# Designing a minibinder against QsdR

The target is QsdR, a TetR regulatory C-terminal domain-containing protein from Actinomycetota.

Target sequence: MRTTSVDALAEAKRTFLRRQRVDMGVLAERLDISCVTLYHWVGSREELLVEVAWSLAEHTLGELDRPPREAGAERVVGLAVGFLEAAIGNPGMRHWLAHEGELAMRLLTRYDSGFQPRLVRVFLTVLREETDAGRLALPADLAEVAYVIVRIIESYTYLNLITGREPDVAKAESVLRMLLR

Starting binder sequence: SAVRAELRRIARSIKNPDAREKIRDLAWFIRRMGLDGYELTDEERARLAAGDEDAAHEIARKIQA

Computed backbone of the complex, before any changes:
Amino acid sequence: MRTTSVDALAEAKRTFLRRQRVDMGVLAERLDISCVTLYHWVGSREELLVEVAWSLAEHTLGELDRPPREAGAERVVGLAVGFLEAAIGNPGMRHWLAHEGELAMRLLTRYDSGFQPRLVRVFLTVLREETDAGRLALPADLAEVAYVIVRIIESYTYLNLITGREPDVAKAESVLRMLLR
Amino acid sequence: SAVRAELRRIARSIKNPDAREKIRDLAWFIRRMGLDGYELTDEERARLAAGDEDAAHEIARKIQA
């Protein structure tokens, strides 16, 4: 069967999770394609890294939010805390932050890379679902709440790079519960 | 796009997480390759909905060709 860009994304995800640098030349060689072909399929290394990170994030969020699950604010807190735990515990993410932390932070927090808007949309969707069902009532604009949830996740995900301290999920949970009560 | 929305709907209905991930990757492929006009065949739809882990990659190979 012919190799496709889906295979390229899959191999990049495996490389990332194995705590290896995603190198475009190495990836092209493993897939038995030219570098020109690889770039046409997935774009730049940075664009590929964003899509690798999003693919892993989307999978994790989807698994965390499958029924049976908590309702209302507890659903939102559980999703945010669970995602934070998964991110800081992920060996590929830990390796990426240790070796290319400034790049990781830039790619995953800038709006124009596309990761951050997609993450905000996940939380906005959940907030809207719980509000529409009457299981949540916040005195604030849900889009702003979704944005702040993501900033809290980011603050703790990159806490070591920003402050030199180690992330403390229990503290993140406490702040998220204060936001959502 | 209609096809990407359908793929995401199918993915949400599947219990096998590996199969779900492969369907999401197919949606990414369709967007990346500019193939949003593609219409899944009934067989393709049925294979994806059944959680067939090979279906997404086989569809990608077919429509890239």
């Amino acid at each position: 069967m012919r190799t496709t860009s889906v295979d390229a994304l899959a191999e990049a995800k495996r490389t990332f999770l194995r705590r290896q640098r995603v190198d475009m030349g190495v990836l092209a060689e493993r897939l038995d394609i030219s570098c020109v072909t690889l770039y046409h399929w997935v774009g730049s290394r940075e664009e590929l890294l964003v899509e690798v990170a999003w693919s892993l994030a989307e999978h994790t969020l989807g698994e965390l939010d499958r029924p049976p699950r908590e309702a209302g604010a507890e659903r939102v807190v559980g999703l945010a805390v669970g995602f934070l735990e998964a991110a800081i515990g992920n060996p590929g993410m830990r390796h990426w932050l240790a070796h290319e932390g400034e790049l990781a932070m830039r790619l995953l927090t800038r709006y124009d890379s596309g990761f951050q808007p997609r993450l905000v949309r996940v939380f906005l969707t959940v907030l809207r679902e719980e509000t529409d069902a009457g299981r949540l009532a916040l005195p604030a604009d849900l889009a702003e709440v979704a944005y702040v949830i993501v900033r809290i996740i980011e603050s703790y995900t990159y806490l070591n790079l920003i402050t030199g301290r180690e992330p403390d999920v229990a503290k993140a949970e406490s702040v998220l519960r204060m936001l959502l009560r | 796009s209609a096809v990407r929305a359908e793929l995401r709907r199918i993915a949400r209905s599947i219990k096998n997480p590996d199969a779900r991930e492969k369907i999401r990757d197919l949606a990414w492929f369709i967007r990346r390759m500019g193939l949003d006009g593609y219409e899944l065949t009934d067989e393709e739809r049925a294979r994806l909905a059944a959680g067939d882990e090979d279906a997404a990659h086989e569809i990608a190979r077919k429509i890239q060709a």

Every structure and binding outcome here is computed, and nothing has been measured.

## Design 1

In helix 4 of the binder, Glu58 has no steady partner, while Arg61 lies against target Met1 and Thr4 and hydrogen-bonds to the Arg2 backbone. What do E58I and R61F do?

Result: Predicted binding is weaker, and the starting design remains the incumbent. The variant cannot be placed reliably on the target. Losing arginine's hydrogen bond may matter, though either mutation could be responsible.

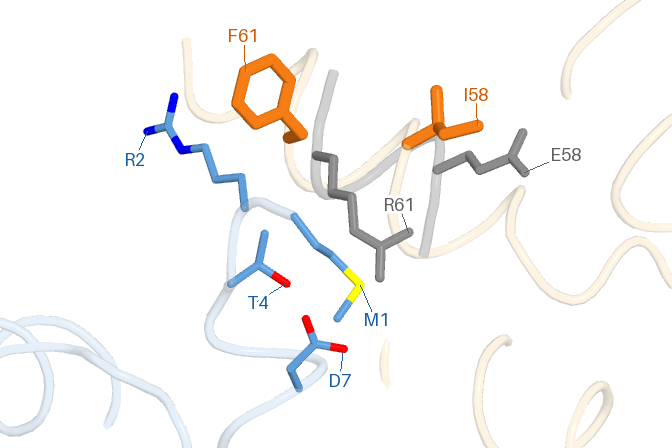
R61F and E58I with target Met1, Arg2, Thr4 and Asp7; old side chains are gray, new ones orange and target residues blue. Each close-up shows one of several predicted models, with close polar atoms joined by dashes; a bond that most other predictions lack is treated as absent in the text.

## Design 2

In binder helix 2, Asp25 touches target Leu9, forms a salt bridge with Lys13 and hydrogen-bonds to Ser55. Binder Arg32 hydrogen-bonds to the target backbone at His40 and Trp41 and rests against Trp41 and Val42. How do D25F and R32S fare?

Result: Computed binding goes down, and both are dropped. No dependable binding mode emerges, perhaps because phenylalanine cannot pair with lysine and serine is too short to reach the backbone.

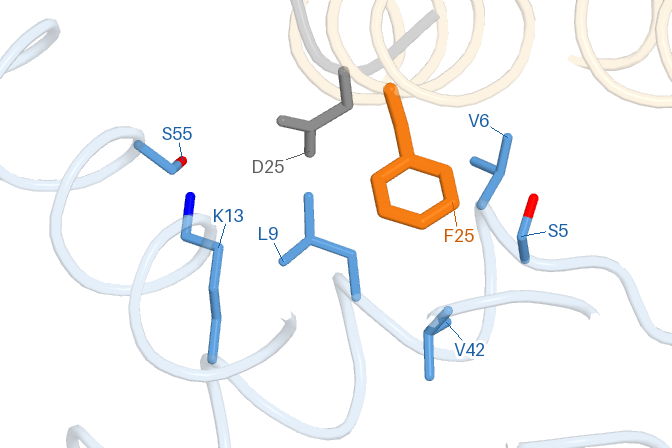
D25F with target Val6, Leu9, Lys13 and Ser55.

## Design 3

Binder Arg20, in helix 2, pairs with target Glu63 but lies against the like-charged Arg66. Binder Ala60, in helix 4, touches target Val6. What follows from R20W and A60N?

Result: The design is predicted to bind worse, so the incumbent stays. Its placement is uncertain. The cost may come from the missing salt bridge or from putting a polar group against valine.

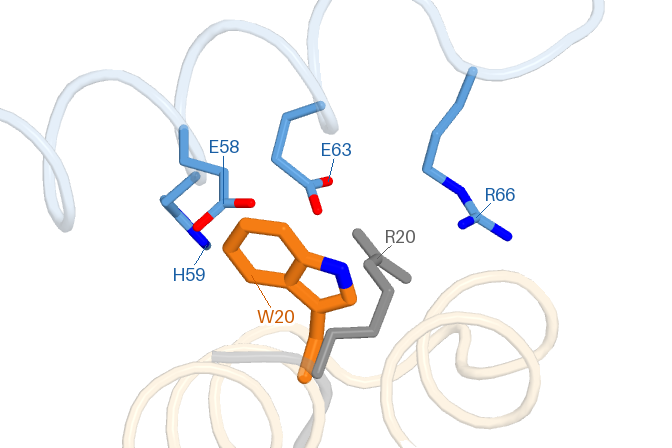
R20W, overlaid on the incumbent's pose, with target Glu58, His59, Glu63 and Arg66.

## Design 4

Binder Gln64, at the end of helix 4, rests against target Thr4 and Trp41. Does Q64E matter?

Result: The mutation is computed to be unfavorable and is discarded. There is no trustworthy complex to inspect, but glutamate resembles glutamine in shape, suggesting that charge or hydrogen bonding makes the difference.

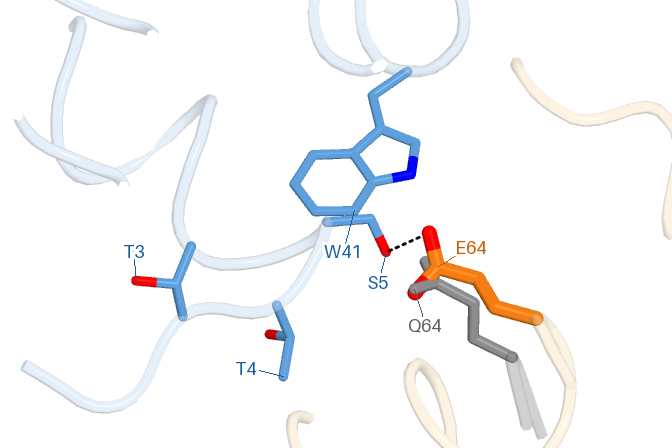
Q64E with target Thr3, Thr4, Ser5 and Trp41.

## Design 5

Two binder loop residues graze the target: Lys15 at target Arg66, and the terminal Ala65 at target Arg2. What is the effect of K15E and A65Y?

Result: Predicted binding is stronger, making this the incumbent. Glu15 has no lasting contact, while Tyr65 lies against target Arg2 and hydrogen-bonds to the Thr3 backbone. The larger residue plausibly helps hold the target's N-terminal segment, but neither mutation is tested alone.

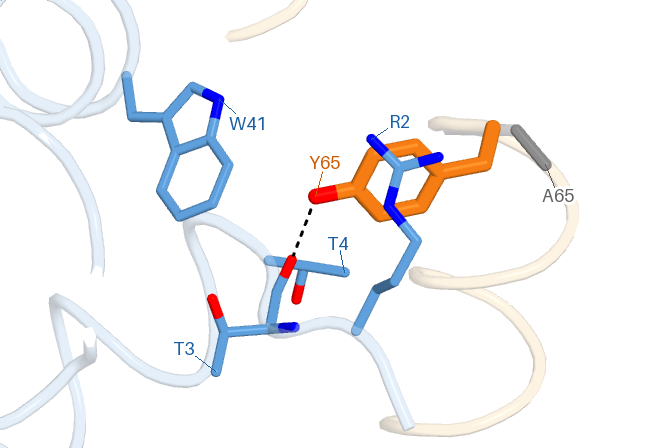
A65Y with target Arg2, Thr3, Thr4 and Trp41.

## Design 6

Binder Glu21, in helix 2, forms a salt bridge with target Lys13. What happens when E21D shortens it?

Result: Computed binding goes up, and the mutation is kept. Asp21 instead touches and hydrogen-bonds to target His59, while binder Asp25 loses its hydrogen bond to target Ser55. A shorter, less flexible acid may be easier to hold in place here.

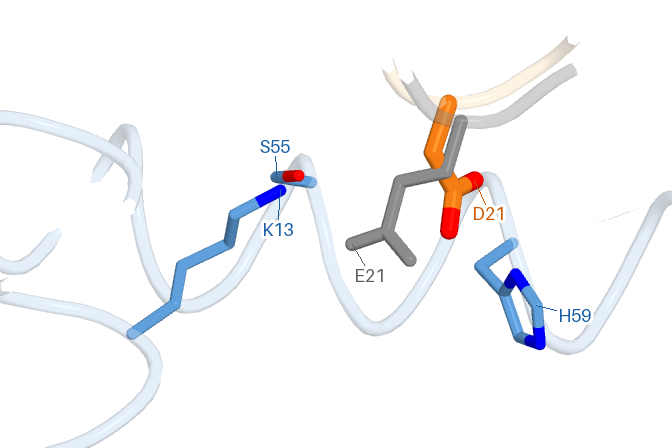
E21D with target Lys13, Ser55 and His59.

## Design 7

Binder Leu26, in helix 2, only brushes target Val6, while binder Ala60 sits against it. How does the design respond to L26S and A60T?

Result: Predicted binding is far weaker, and neither is retained. No reliable complex is found. Serine may undermine the binder's hydrophobic packing, or threonine may crowd the valine, as asparagine might in design 3.

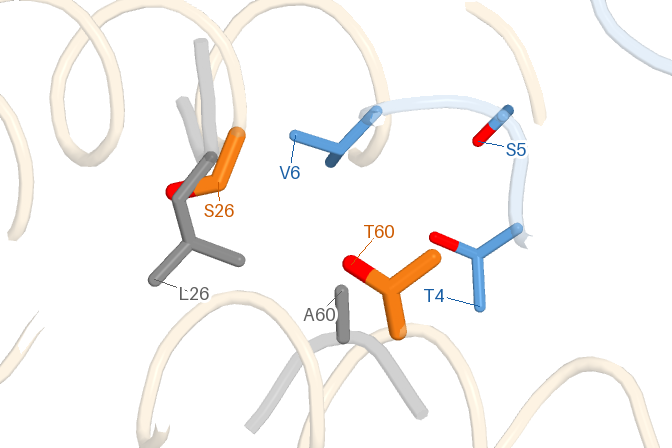
A60T and L26S with target Thr4, Ser5 and Val6.

## Design 8

Binder Gln64 now hydrogen-bonds to the backbone of target Ser5, besides touching Thr4 and Trp41. What does Q64E do in this setting?

Result: The predicted effect is strongly negative, so glutamine stays. Glu64 touches and hydrogen-bonds to target Trp41 but gives up Thr4 and Ser5. Glutamine's neutral amide, which both donates and accepts hydrogen bonds, probably suits this segment better.

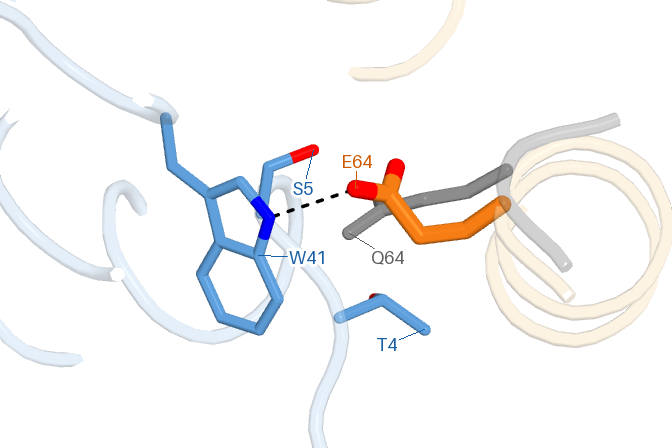
Q64E with target Thr4, Ser5 and Trp41.

## Design 9

Binder Arg24, in helix 2, lies against target Glu58 and forms a salt bridge with it. How does R24M fare?

Result: Computed binding goes down sharply, and the incumbent stands. The variant's position is unresolved. Methionine is long but uncharged, which suggests that arginine's polar tip matters beside this acid.

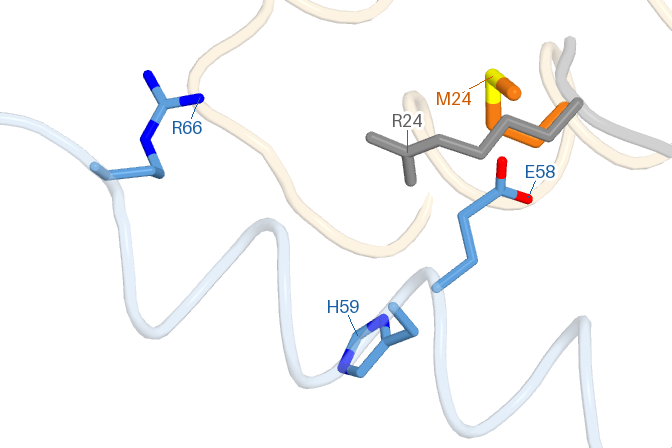
R24M with target Glu58, His59 and Arg66.

## Design 10

Binder Ser13, in helix 1, has no consistent contact with the target. What comes of S13G?

Result: Predicted binding is essentially unchanged, and the mutation is not adopted. Gly13 also lacks a partner, which may explain the indifference. Elsewhere, binder His57 gains contact with target Val6, and the backbone of binder Arg12 loses a hydrogen bond to target Arg66.

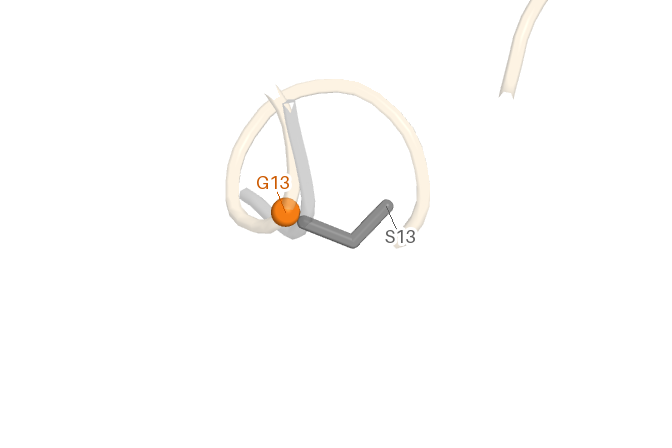
S13G, with no target residue near enough to draw.

## Design 11

Binder Ala27, in helix 2, likewise makes no steady target contact. What comes of A27V?

Result: The design is predicted to bind better and becomes the incumbent. Val27 has no steady partner either, so direct contacts do not explain the gain. Binder His57 trades a hydrogen bond to target Asp7 for packing against Val6, binder Tyr65 settles against target Thr3 and Thr4, and binder Asp25 leaves target Leu9. Valine may subtly adjust how the binder's helices sit.

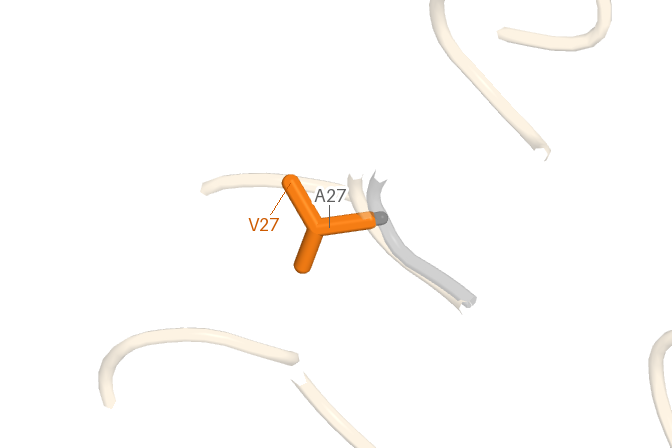
A27V, with no target residue near enough to draw.

## Design 12

Binder Arg20 still pairs with target Glu63 while touching Arg66. Binder Met33, also in helix 2, skims target Ser5, His40 and Trp41. What do R20K and M33W bring?

Result: The pair is computed to be favorable and is carried forward. Lys20 keeps the salt bridge without the close like charge, and Trp33 rests against target His40 and Trp41. Reduced repulsion and aromatic packing could each contribute.

Binder Arg8 gains a salt bridge to target Glu58, binder Asp21 swaps its hydrogen bond to target His59 for a bridge to Lys13, and binder Arg24 hydrogen-bonds to that histidine. The binder backbone at Arg12 and Ile14 releases target Arg66.

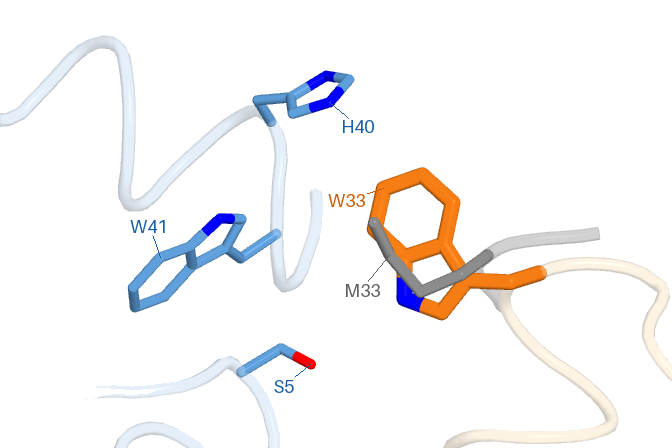
M33W with target Ser5, His40 and Trp41.

## Design 13

Binder Arg24 touches target Glu58 and His59, hydrogen-bonding to the latter. Farther along helix 2, binder Phe29 meets target Val6. What is the effect of R24Y and F29L?

Result: The design is predicted to bind much worse and is set aside. Tyr24 still touches Glu58 and Leu29 still touches Val6, but the binder shifts, position 24 loses His59, and binder Arg61 loses its bond to the target Arg2 backbone. Removing Arg24 is a likely cause, given design 9, although leucine may contribute.

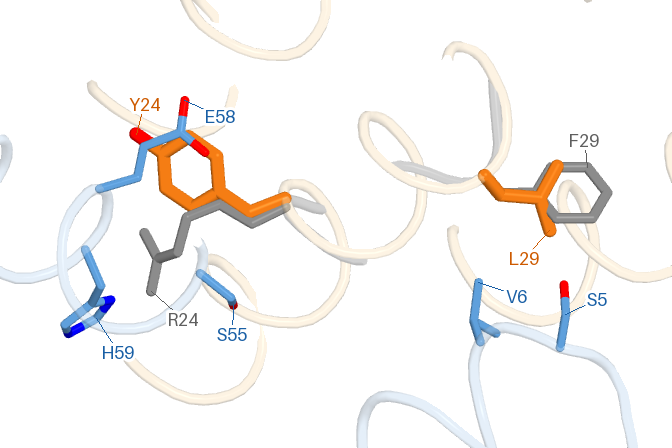
R24Y and F29L with target Val6, Glu58 and His59.

## Design 14

Binder Lys20 pairs with target Glu63, and binder Arg61 holds target Met1, Thr4 and the Arg2 backbone. What happens with K20M and R61G?

Result: Computed binding goes down steeply, leaving the incumbent in place. Met20 only grazes target Glu63 and Arg66, and Gly61 hardly reaches Thr4. Binder Arg8 and Asp21 lose their salt bridges, and Arg24 its hydrogen bond. New hydrogen bonds from binder Asp21 to target His59 and binder Trp33 to target Ser5 apparently cannot compensate. Glycine may also loosen helix 4.

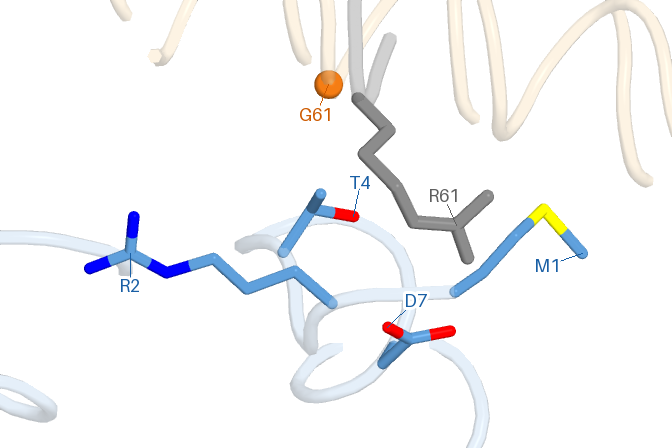
R61G with target Met1, Arg2, Thr4 and Asp7.

## Design 15

Binder Gln64 touches target Thr4 and hydrogen-bonds to the backbone and side chain of Ser5. Binder Tyr65 engages target Arg2, Thr4 and the Thr3 backbone. How do Q64F and Y65Q fare?

Result: They are computed to be highly unfavorable and are dropped. Phe64 lies against target Thr4 and Trp41, while Gln65 merely brushes Arg2. Hydrogen bonds vanish at both positions, and the new ring seemingly cannot replace them.

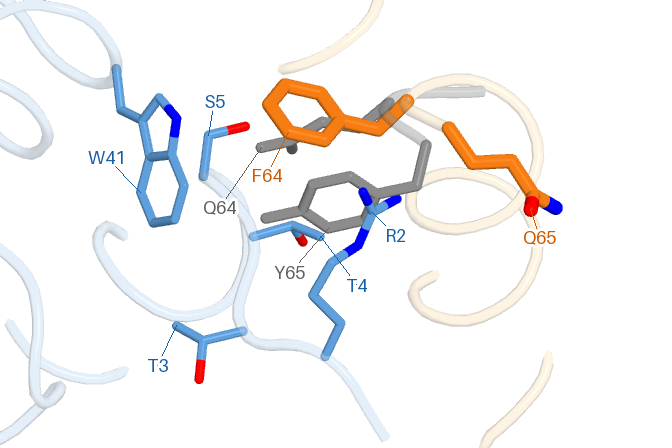
Q64F and Y65Q with target Arg2, Thr3, Thr4, Ser5 and Trp41.

## Design 16

Binder Gln64 retains its contacts with target Thr4 and Ser5. What does the smaller polar side chain of Q64S do?

Result: Predicted binding is much weaker, so the incumbent remains. Ser64 scarcely meets Thr4 and makes no bond to Ser5, and binder Tyr65 loses its bond to the target Thr3 backbone. Reach appears to matter along with polarity.

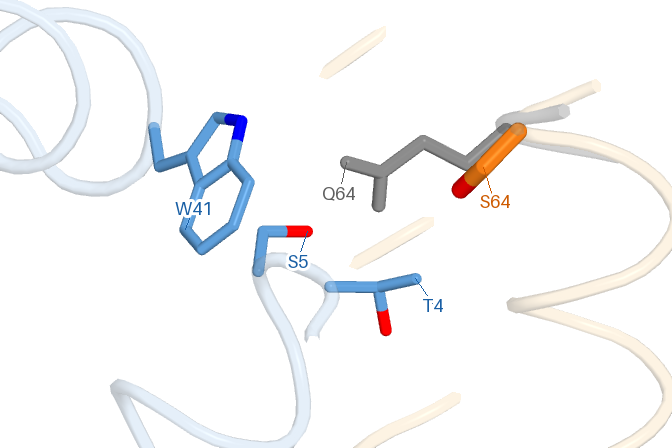
Q64S with target Thr4, Ser5 and Trp41.

## Design 17

Binder Arg8, in helix 1, pairs with target Glu58, and binder Arg32 hydrogen-bonds to the target backbone at His40 and Trp41. What follows from R8F and R32E?

Result: The predicted effect is strongly negative, and neither is kept. No convincing arrangement emerges. Phenylalanine cannot form the salt bridge, and glutamate cannot donate hydrogen bonds to backbone carbonyls, so either could explain the decline.

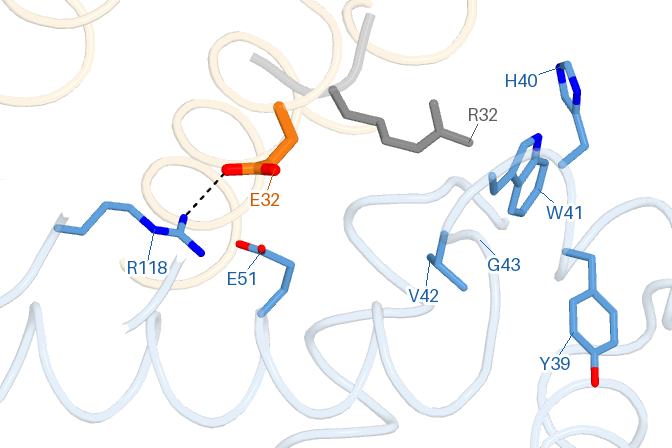
R32E with target His40, Trp41, Val42 and Glu51.

## What the predictions favor

The best overall is design 12, which carries K15E, R20K, E21D, A27V, M33W and A65Y. It is predicted to bind far better than the start, with a confidently modelled interface.

Final sequence: SAVRAELRRIARSIENPDAKDKIRDLVWFIRRWGLDGYELTDEERARLAAGDEDAAHEIARKIQY

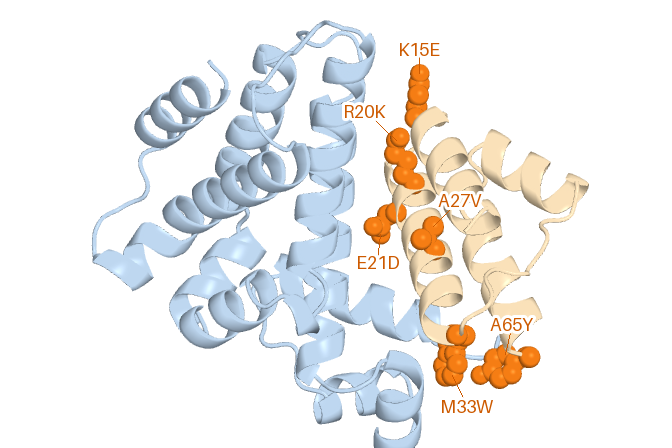
The final complex, with the target pale blue, the binder pale orange and side chains that differ from the start as orange spheres.

Binder helices 2 and 4 carry most of the interface. The predictions favor complementary charges: binder Arg8 and Arg24 near target Glu58, Lys20 facing target Glu63, Arg31 facing target Glu51, and Asp21 and Asp25 facing target Lys13. Binder Trp28, Phe29, His57 and a small Ala60 surround target Val6, while binder Trp33 offers an aromatic surface to target His40 and Trp41. Away from the interface, valine is favored over alanine at binder position 27.

They also favor hydrogen bonds to the target's backbone, made by binder Arg32 at target His40 and Trp41, and by binder Arg61, Gln64 and Tyr65 along the target's N-terminus.

The clearest changes to avoid are replacing binder Gln64 with an acid or a short side chain, and removing the charge of Arg24. Replacing Arg32 or Arg61 and enlarging Ala60 also look unfavorable, although that evidence comes only from paired mutations.